# Nanobody variants against an HTH hxlR-type domain-containing protein

The target is a bacterial HTH hxlR-type domain-containing protein: MARTAAVTECPMDWVLRILMGPWTTYILWVLLRSGPSRFGEIKRQVPGISAKVLTERLRMLESTGIVDRRYEATIPPRVTYSLTRRGEELRLVLNQLNELARQWRAADGKAVPAKEDEVRIAPPPAGGSAPAPMHAAEPAE

The starting nanobody, numbered sequentially along its chain, is: QVQLQESGGGLVQPGGSLRLSCAASGTDISDDVLGWYRQAPGKERELVASIFGSGKTRYAESVEGRFTISRDNVKNTLYLQMNSLKPEDTAMYYCRDYDTESWGQGTQVTVSS

Structure prediction before any mutation:
Amino acid sequence: MARTAAVTECPMDWVLRILMGPWTTYILWVLLRSGPSRFGEIKRQVPGISAKVLTERLRMLESTGIVDRRYEATIPPRVTYSLTRRGEELRLVLNQLNELARQWRAADGKAVPAKEDEVRIAPPPAGGSAPAPMHAAEPAE
Amino acid sequence: QVQLQESGGGLVQPGGSLRLSCAASGTDISDDVLGWYRQAPGKERELVASIFGSGKTRYAESVEGRFTISRDNVKNTLYLQMNSLKPEDTAMYYCRDYDTESWGQGTQVTVSS
């Protein structure tokens, strides 16, 4: 499809360009559920994503103000990704999407295992965050 | 794919200098938290130096004043300038990108008299 600058003025189009693809939405869902997370923690929760794609998505989400990248000058250094205030505003949208996905799986009847759900949403960031953990060993690989 | 590739290692006499390079591909490292580690035979891998997105640097006590970590954002490359090398600096040197949790393959530095 050929496109011009005038075609992209709809706000919905802008938001969809950020959110298109299951990887981006999955990444956001993981951050909503788990709270601040390291790269490897996110990658393990998004099956099939490559490191390259995860990096690209996180950089894009950072550049659009949805994800924050924060580092701690501990020894060794630690880098975590979390949702910004703007990113947290997606909670209602993604929760509704999850509810719809559960409805569709239930309506399919034969293959839907989940009947009861305890929605475990990562707690919102608290004002009194815990100190850094005591484990200093990096993974060997 | 995110890849880090070290180079610049080799054999050098005590008191000599080497500059290690870590070229990154598949990611832009200009704002990443990066580091150099080393592992001598029979020893644990140890953090040698770190550089943060702000440009702030930190060094292990054993190398402070002799080693300098730096980054060239145009070349997407991390450096370790190693001066006044000692036999105890002999090790395999690895670069680390903390933002992507990536490691390089390592480059050998050997300091022998």

All structures and effects on binding are computed rather than measured, and reflect how a structure prediction model judges each interface.

## 1. Ser50Leu/Glu101Asp

Ser50Leu/Glu101Asp ranks far lower than the starting design, which remains the running best. Originally, CDR2 Ser50 only grazes target Pro77, while CDR3 Glu101 forms a salt bridge with target Arg38, rests against Phe39 and hydrogen-bonds to the Gly40 backbone. The model cannot place the variant reliably. Position 101 has more to lose, but this pair does not separate the two effects.

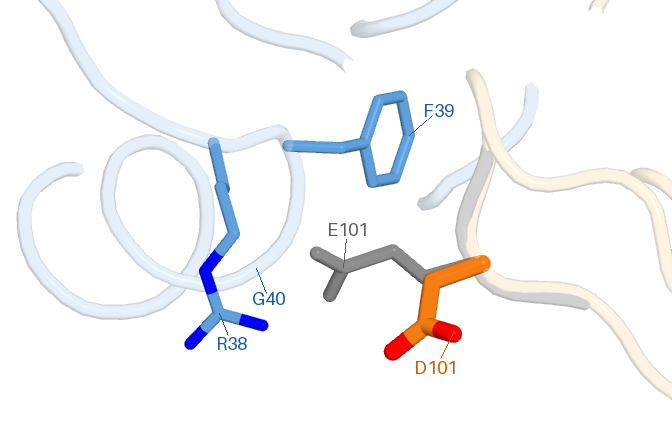
Glu101Asp laid onto the earlier pose near target Arg38, Phe39 and Gly40, with the old side chain gray, the new one orange and target residues blue. Dashes in these pictures mark polar contacts in a single prediction; the text goes by what most predictions agree on, which may be fewer bonds.

## 2. Gly53Trp

With Gly53Trp in CDR2, predicted binding is greatly reduced. The glycine sits at the edge of contact with target Tyr71, and the tryptophan variant has no dependable binding mode. The large indole may not fit here, or the loop may need a backbone shape that tryptophan disfavors.

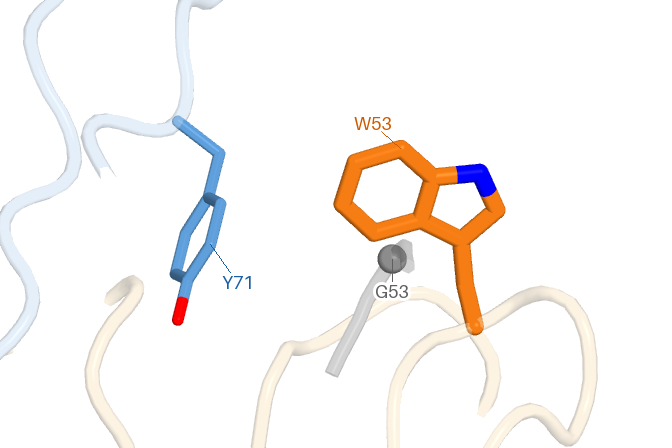
Gly53Trp beside target Tyr71.

## 3. Gly53Val

Gly53Val is much less likely to bind than the starting design, by the model. Again, a light touch on target Tyr71 gives way to an uncertain complex. Valine is far smaller than tryptophan, so loop conformation may matter as well as bulk.

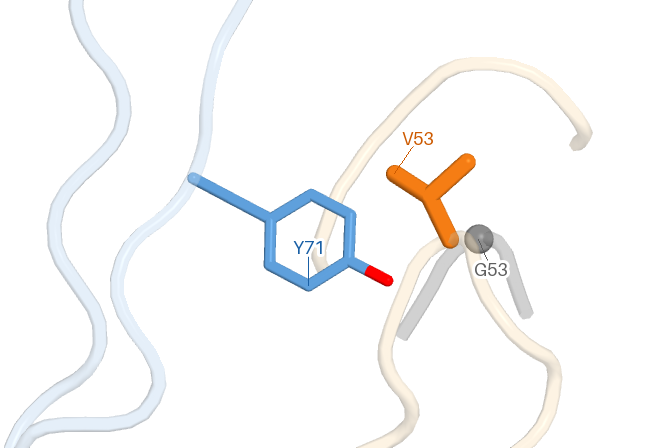
Gly53Val laid onto the earlier pose beside target Tyr71.

## 4. Gly53Pro/Arg58Lys

The modelled interface improves with Gly53Pro/Arg58Lys, and this CDR2 pair becomes the running best. Pro53 lies against target Tyr71, which glycine hardly reached. Lys58 keeps arginine's hydrogen bond to the backbone of target Ala73 and adds close contact with that residue. Elsewhere, binder Tyr37 meets target Pro139.

Proline plausibly steadies the loop while offering a compact nonpolar surface to the aromatic ring, although either mutation could account for the gain.

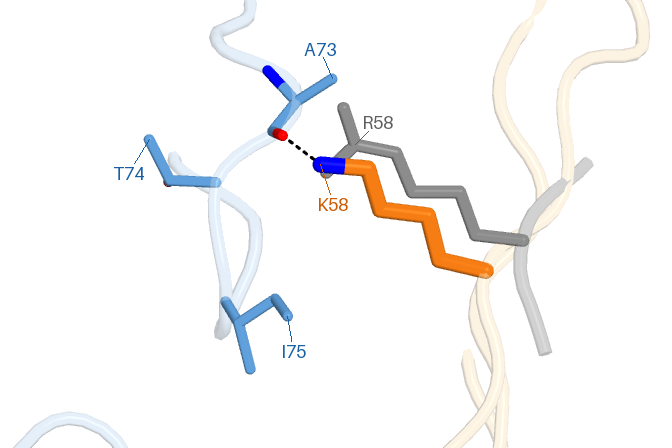
Arg58Lys with target Ala73, Thr74 and Ile75.

## 5. Glu101Asp

Glu101Asp alone ranks far below the running best. Aspartate retains the contact with target Phe39 and the hydrogen bond to the Gly40 backbone, but loses the salt bridge to Arg38. The nanobody shifts, bringing its Val2 against target Ala51 and taking its Tyr37 off target Pro139. Since the charge is the same, glutamate's extra methylene probably supplies the reach this site needs.

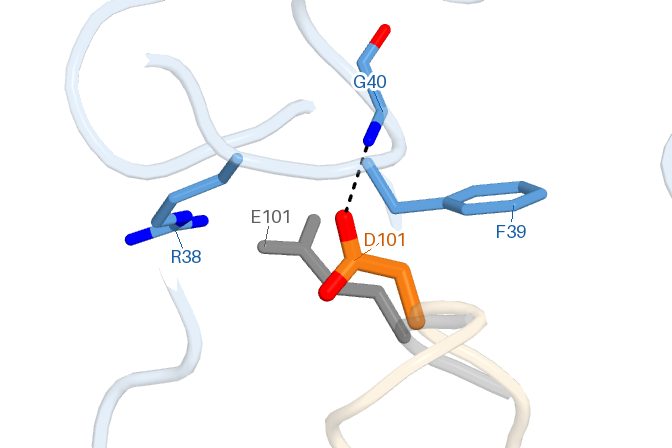
Glu101Asp near target Arg38, Phe39 and Gly40, with the old binder laid onto the new pose.

## 6. Tyr98Trp

Predicted affinity is much lower for Tyr98Trp in CDR3. In the running best, the tyrosine covers a nonpolar patch formed by target Pro76, Pro77 and Val79. With tryptophan, the model finds no convincing arrangement. Aromatic rings generally pair well with prolines, so the larger ring's shape is a likely problem.

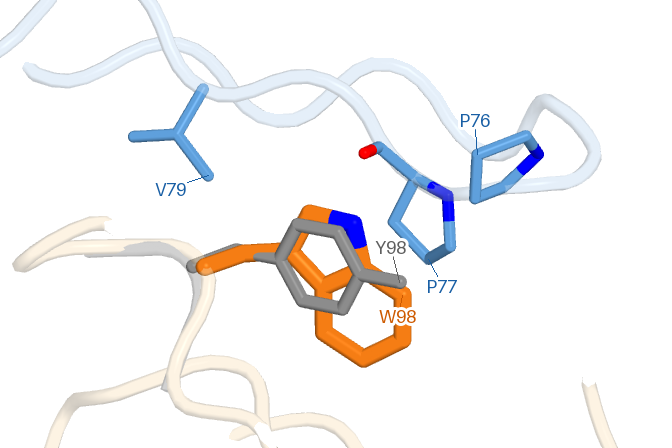
Tyr98Trp with target Pro76, Pro77 and Val79.

## 7. Tyr98Val

Tyr98Val ranks lower than the running best. Valine still touches target Pro77 and Val79 and picks up Arg78, but gives up Pro76. Binder Leu47 also leaves Pro76, binder Tyr37 leaves target Pro139, and the salt bridge from binder Arg96 to target Glu138 disappears. Binder Val2 gains contact with target Ala51. A small hydrophobic side chain seems to do only part of the tyrosine's job.

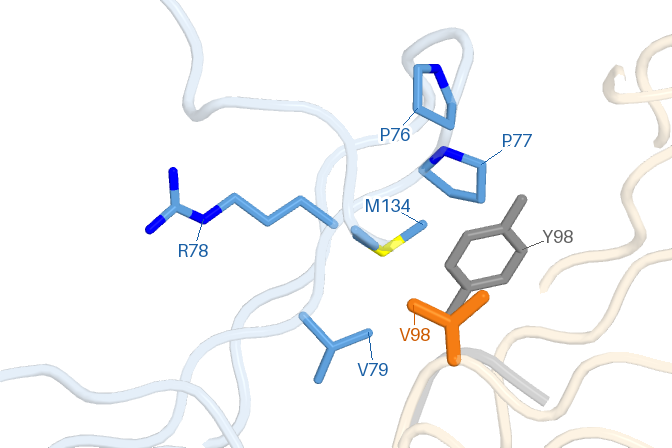
Tyr98Val among target Pro76, Pro77, Arg78, Val79 and Met134.

## 8. Tyr98Glu

The modelled interface deteriorates sharply with Tyr98Glu. The ring over target Pro76, Pro77 and Val79 is gone, and no reliable pose emerges. Burying a carboxylate against these nonpolar residues would probably strip away its water with little compensation.

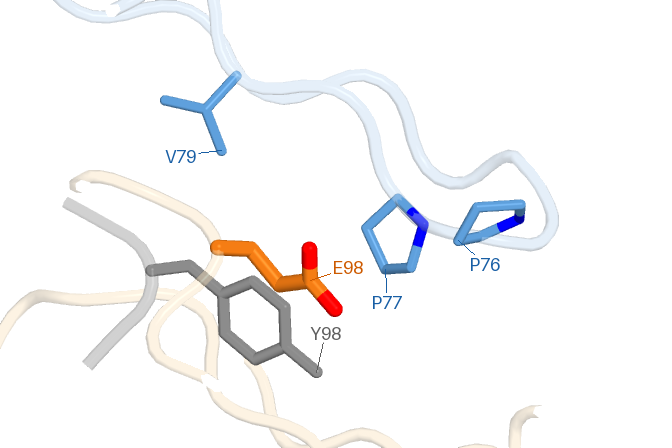
Tyr98Glu beside target Pro76, Pro77 and Val79.

## 9. Phe52Leu

By the model, Phe52Leu in CDR2 makes the nanobody far less likely to bind. Phenylalanine spans target Tyr71, Ala73 and Pro77, whereas leucine holds no consistent contact. The binder moves, losing the Tyr37 contact with target Pro139 and the Arg96 salt bridge with target Glu138. Hydrophobicity alone appears insufficient without the broad, flat ring.

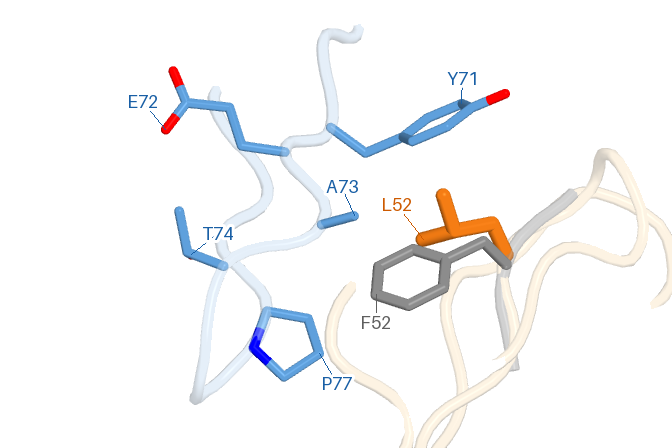
Phe52Leu with target Tyr71, Glu72, Ala73, Thr74 and Pro77.

## 10. Val33Ser/Glu101Pro

Val33Ser/Glu101Pro greatly reduces predicted binding. Serine puts a small polar group where CDR1 Val33 nestled among target Tyr71, Pro77 and Val79. Proline removes the carboxylate that paired with target Arg38 and constrains the CDR3 backbone. The complex is too uncertain to show new contacts, and either mutation or both could be responsible.

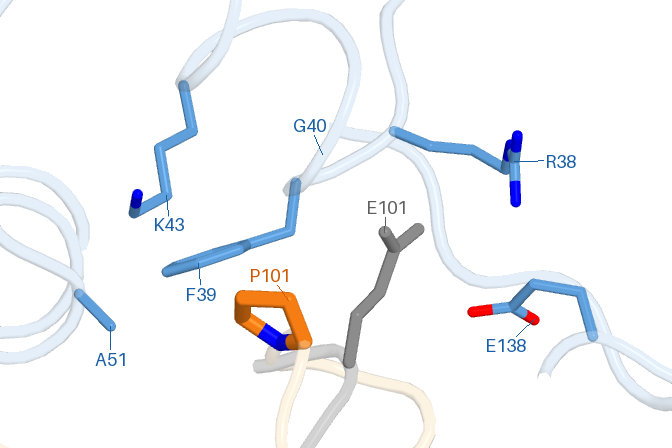
Glu101Pro laid onto the earlier pose near target Arg38, Phe39, Gly40, Lys43, Ala51 and Glu138.

## 11. Tyr98Arg

The Tyr98Arg variant ranks far lower than the running best. Tyrosine's fit against target Pro76, Pro77 and Val79 is replaced by no trustworthy binding mode. A long, flexible cation seems no better suited to this nonpolar patch than the acidic glutamate.

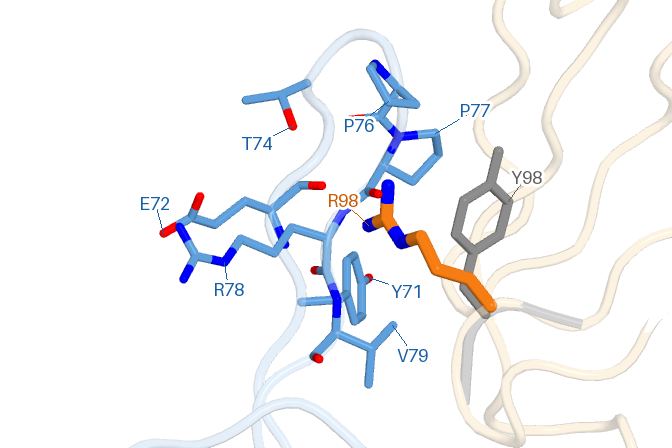
Tyr98Arg laid onto the earlier pose, with target residues including Pro76, Pro77, Arg78 and Val79.

## 12. Val33Ala

With Val33Ala, predicted affinity is much lower. Alanine still reaches target Tyr71 but loses valine's contacts with Pro77 and Val79, and binder Tyr37 parts from target Pro139. Removing two methyl groups probably leaves this hydrophobic cluster underfilled.

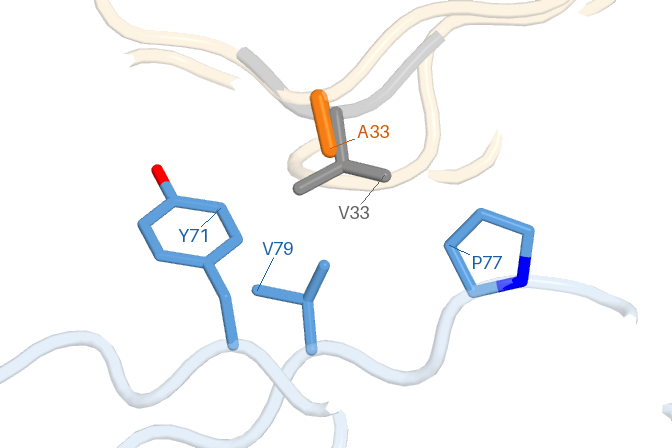
Val33Ala facing target Tyr71, Pro77 and Val79.

## 13. Ser54Asp

Predicted binding is improved by Ser54Asp, which joins Gly53Pro/Arg58Lys in the running best. This CDR2 position only brushes target Tyr71, both before and after. Farther away, binder Tyr37 trades its contact with target Pro139 for a hydrogen bond to Glu138, and binder Thr27 loses a hydrogen bond to target Arg59. These contacts do not clearly explain the gain.

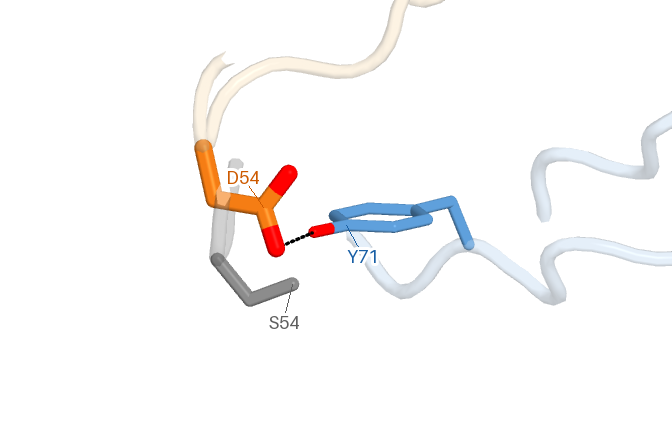
Ser54Asp beside target Tyr71.

## 14. Val33Ile

Val33Ile ranks far below the new running best. Isoleucine touches target Tyr71, Pro77 and Val79 just as valine does, so the contacts offer no explanation. Taken with the alanine result, this suggests a space closely matched to valine, where even one extra carbon is unwelcome.

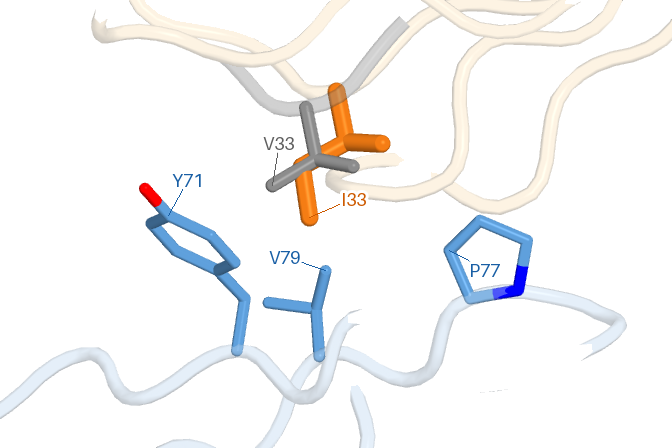
Val33Ile with target Tyr71, Pro77 and Val79.

## 15. Tyr98Lys

For Tyr98Lys, the modelled interface deteriorates severely. In the current running best, tyrosine lies against target Pro76 and Pro77 and hydrogen-bonds to Glu138. Lysine keeps only Pro77, adding a hydrogen bond to its backbone. The salt bridge with target Arg69 passes from binder Asp32 to Asp31, and binder Tyr37 loses its bond to target Glu138. The new hydrogen bond apparently cannot make up for the missing phenol ring.

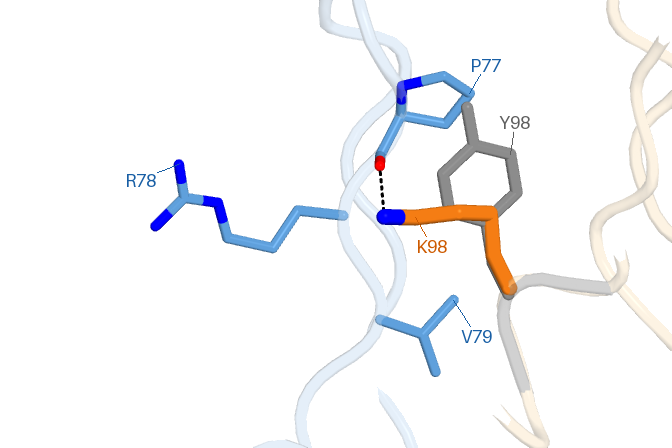
Tyr98Lys near target Pro77, Arg78 and Val79, with the old binder laid onto the new pose.

## 16. Asp31Thr

Asp31Thr in CDR1 is more likely to bind, by the model, and is carried into the running best. Aspartate makes only marginal contact with target Arg69, while threonine forms a hydrogen bond to it. Binder Asp32 and Asp99 also pair with that arginine, so a neutral partner may suit it better than another negative charge.

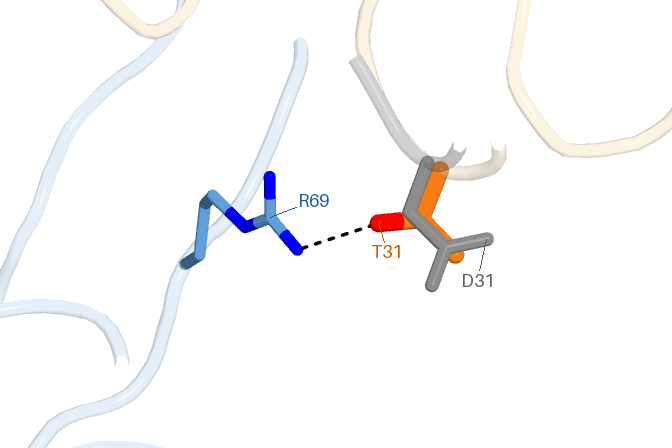
Asp31Thr beside target Arg69.

## 17. Phe52Leu

On the running best that now includes Thr31 and Asp54, Phe52Leu ranks lower. This time leucine holds on to target Tyr71 and Ala73, but it lacks phenylalanine's contact with Pro77. Binder Ser50 settles against Pro77, and binder Lys58 against target Ile75. The penalty is milder than in variant 9, yet both backgrounds favor the aromatic ring, probably for its wider coverage.

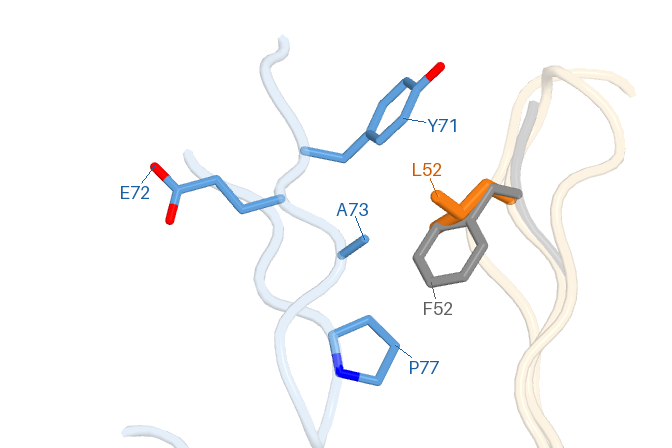
Phe52Leu among target Tyr71, Glu72, Ala73 and Pro77.

## 18. Ser50Arg

Ser50Arg leaves predicted binding greatly reduced, and the running best stands. Serine just skims target Pro77, and with arginine the model cannot settle on a complex. There may be too little room for a long, charged side chain, which would also be consistent with the result for the Leu50 pair in variant 1.

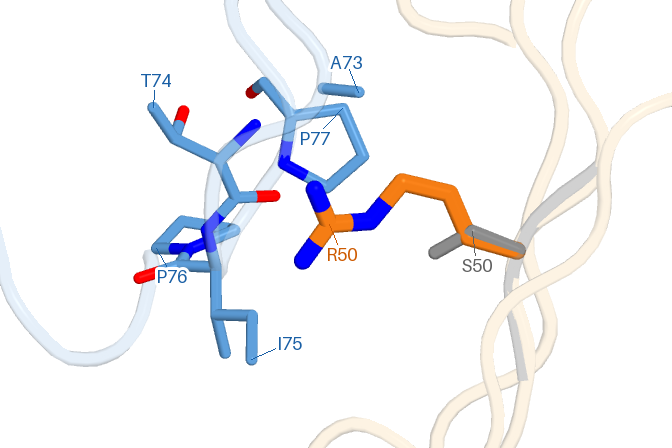
Ser50Arg laid onto the earlier pose near target Ala73, Thr74, Ile75, Pro76 and Pro77.

## What this target wants from a binder

The overall best design carries Asp31Thr/Gly53Pro/Ser54Asp/Arg58Lys, ranks far higher than the start and has a confidently predicted interface.

Its sequence is: QVQLQESGGGLVQPGGSLRLSCAASGTDISTDVLGWYRQAPGKERELVASIFPDGKTKYAESVEGRFTISRDNVKNTLYLQMNSLKPEDTAMYYCRDYDTESWGQGTQVTVSS

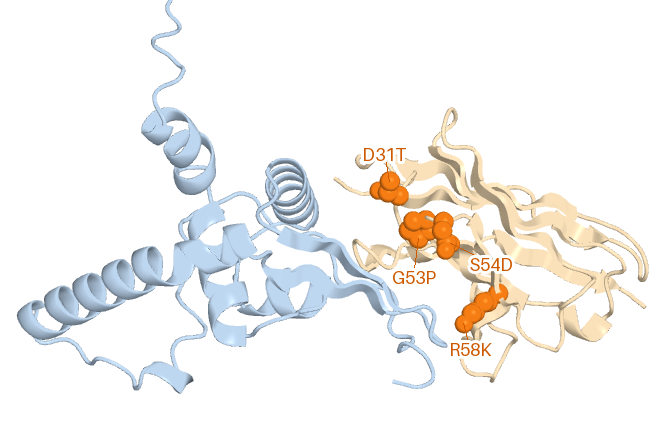
The whole final complex, with the target pale blue, the binder pale orange and side chains that differ from the start as orange spheres.

The predictions favor a closely fitted nonpolar center over target Tyr71, Ala73, Pro76, Pro77 and Val79. On the binder, that means valine at 33, phenylalanine at 52 and tyrosine at 98, each preferred over every replacement tried. Binder Pro53 against target Tyr71 and binder Lys58 at the target Ala73 backbone are favored as a pair. Aspartate is preferred to serine at 54, and in the final model it hydrogen-bonds to target Tyr71.

Around that center, the predictions favor acidic and hydrogen-bonding partners for the target's arginines. Binder position 101 appears to need glutamate's length to reach target Arg38. Binder Asp32 bridges target Arg59 and Arg69, and binder Asp99 and the neutral Thr31 also engage Arg69. Framework contacts with target Pro76 and Met134 and the salt bridge from binder Arg96 to target Glu138 extend the interface, although these positions, like 32 and 99, are untested by mutation.

The modelled results argue against charge or a larger ring at binder position 98, any of the tested size changes at 33, leucine at 52, a shorter acid at 101, tryptophan or valine at 53, and arginine at 50. Even conservative swaps can carry large predicted penalties here, so side-chain shape and reach deserve as much attention as chemical class.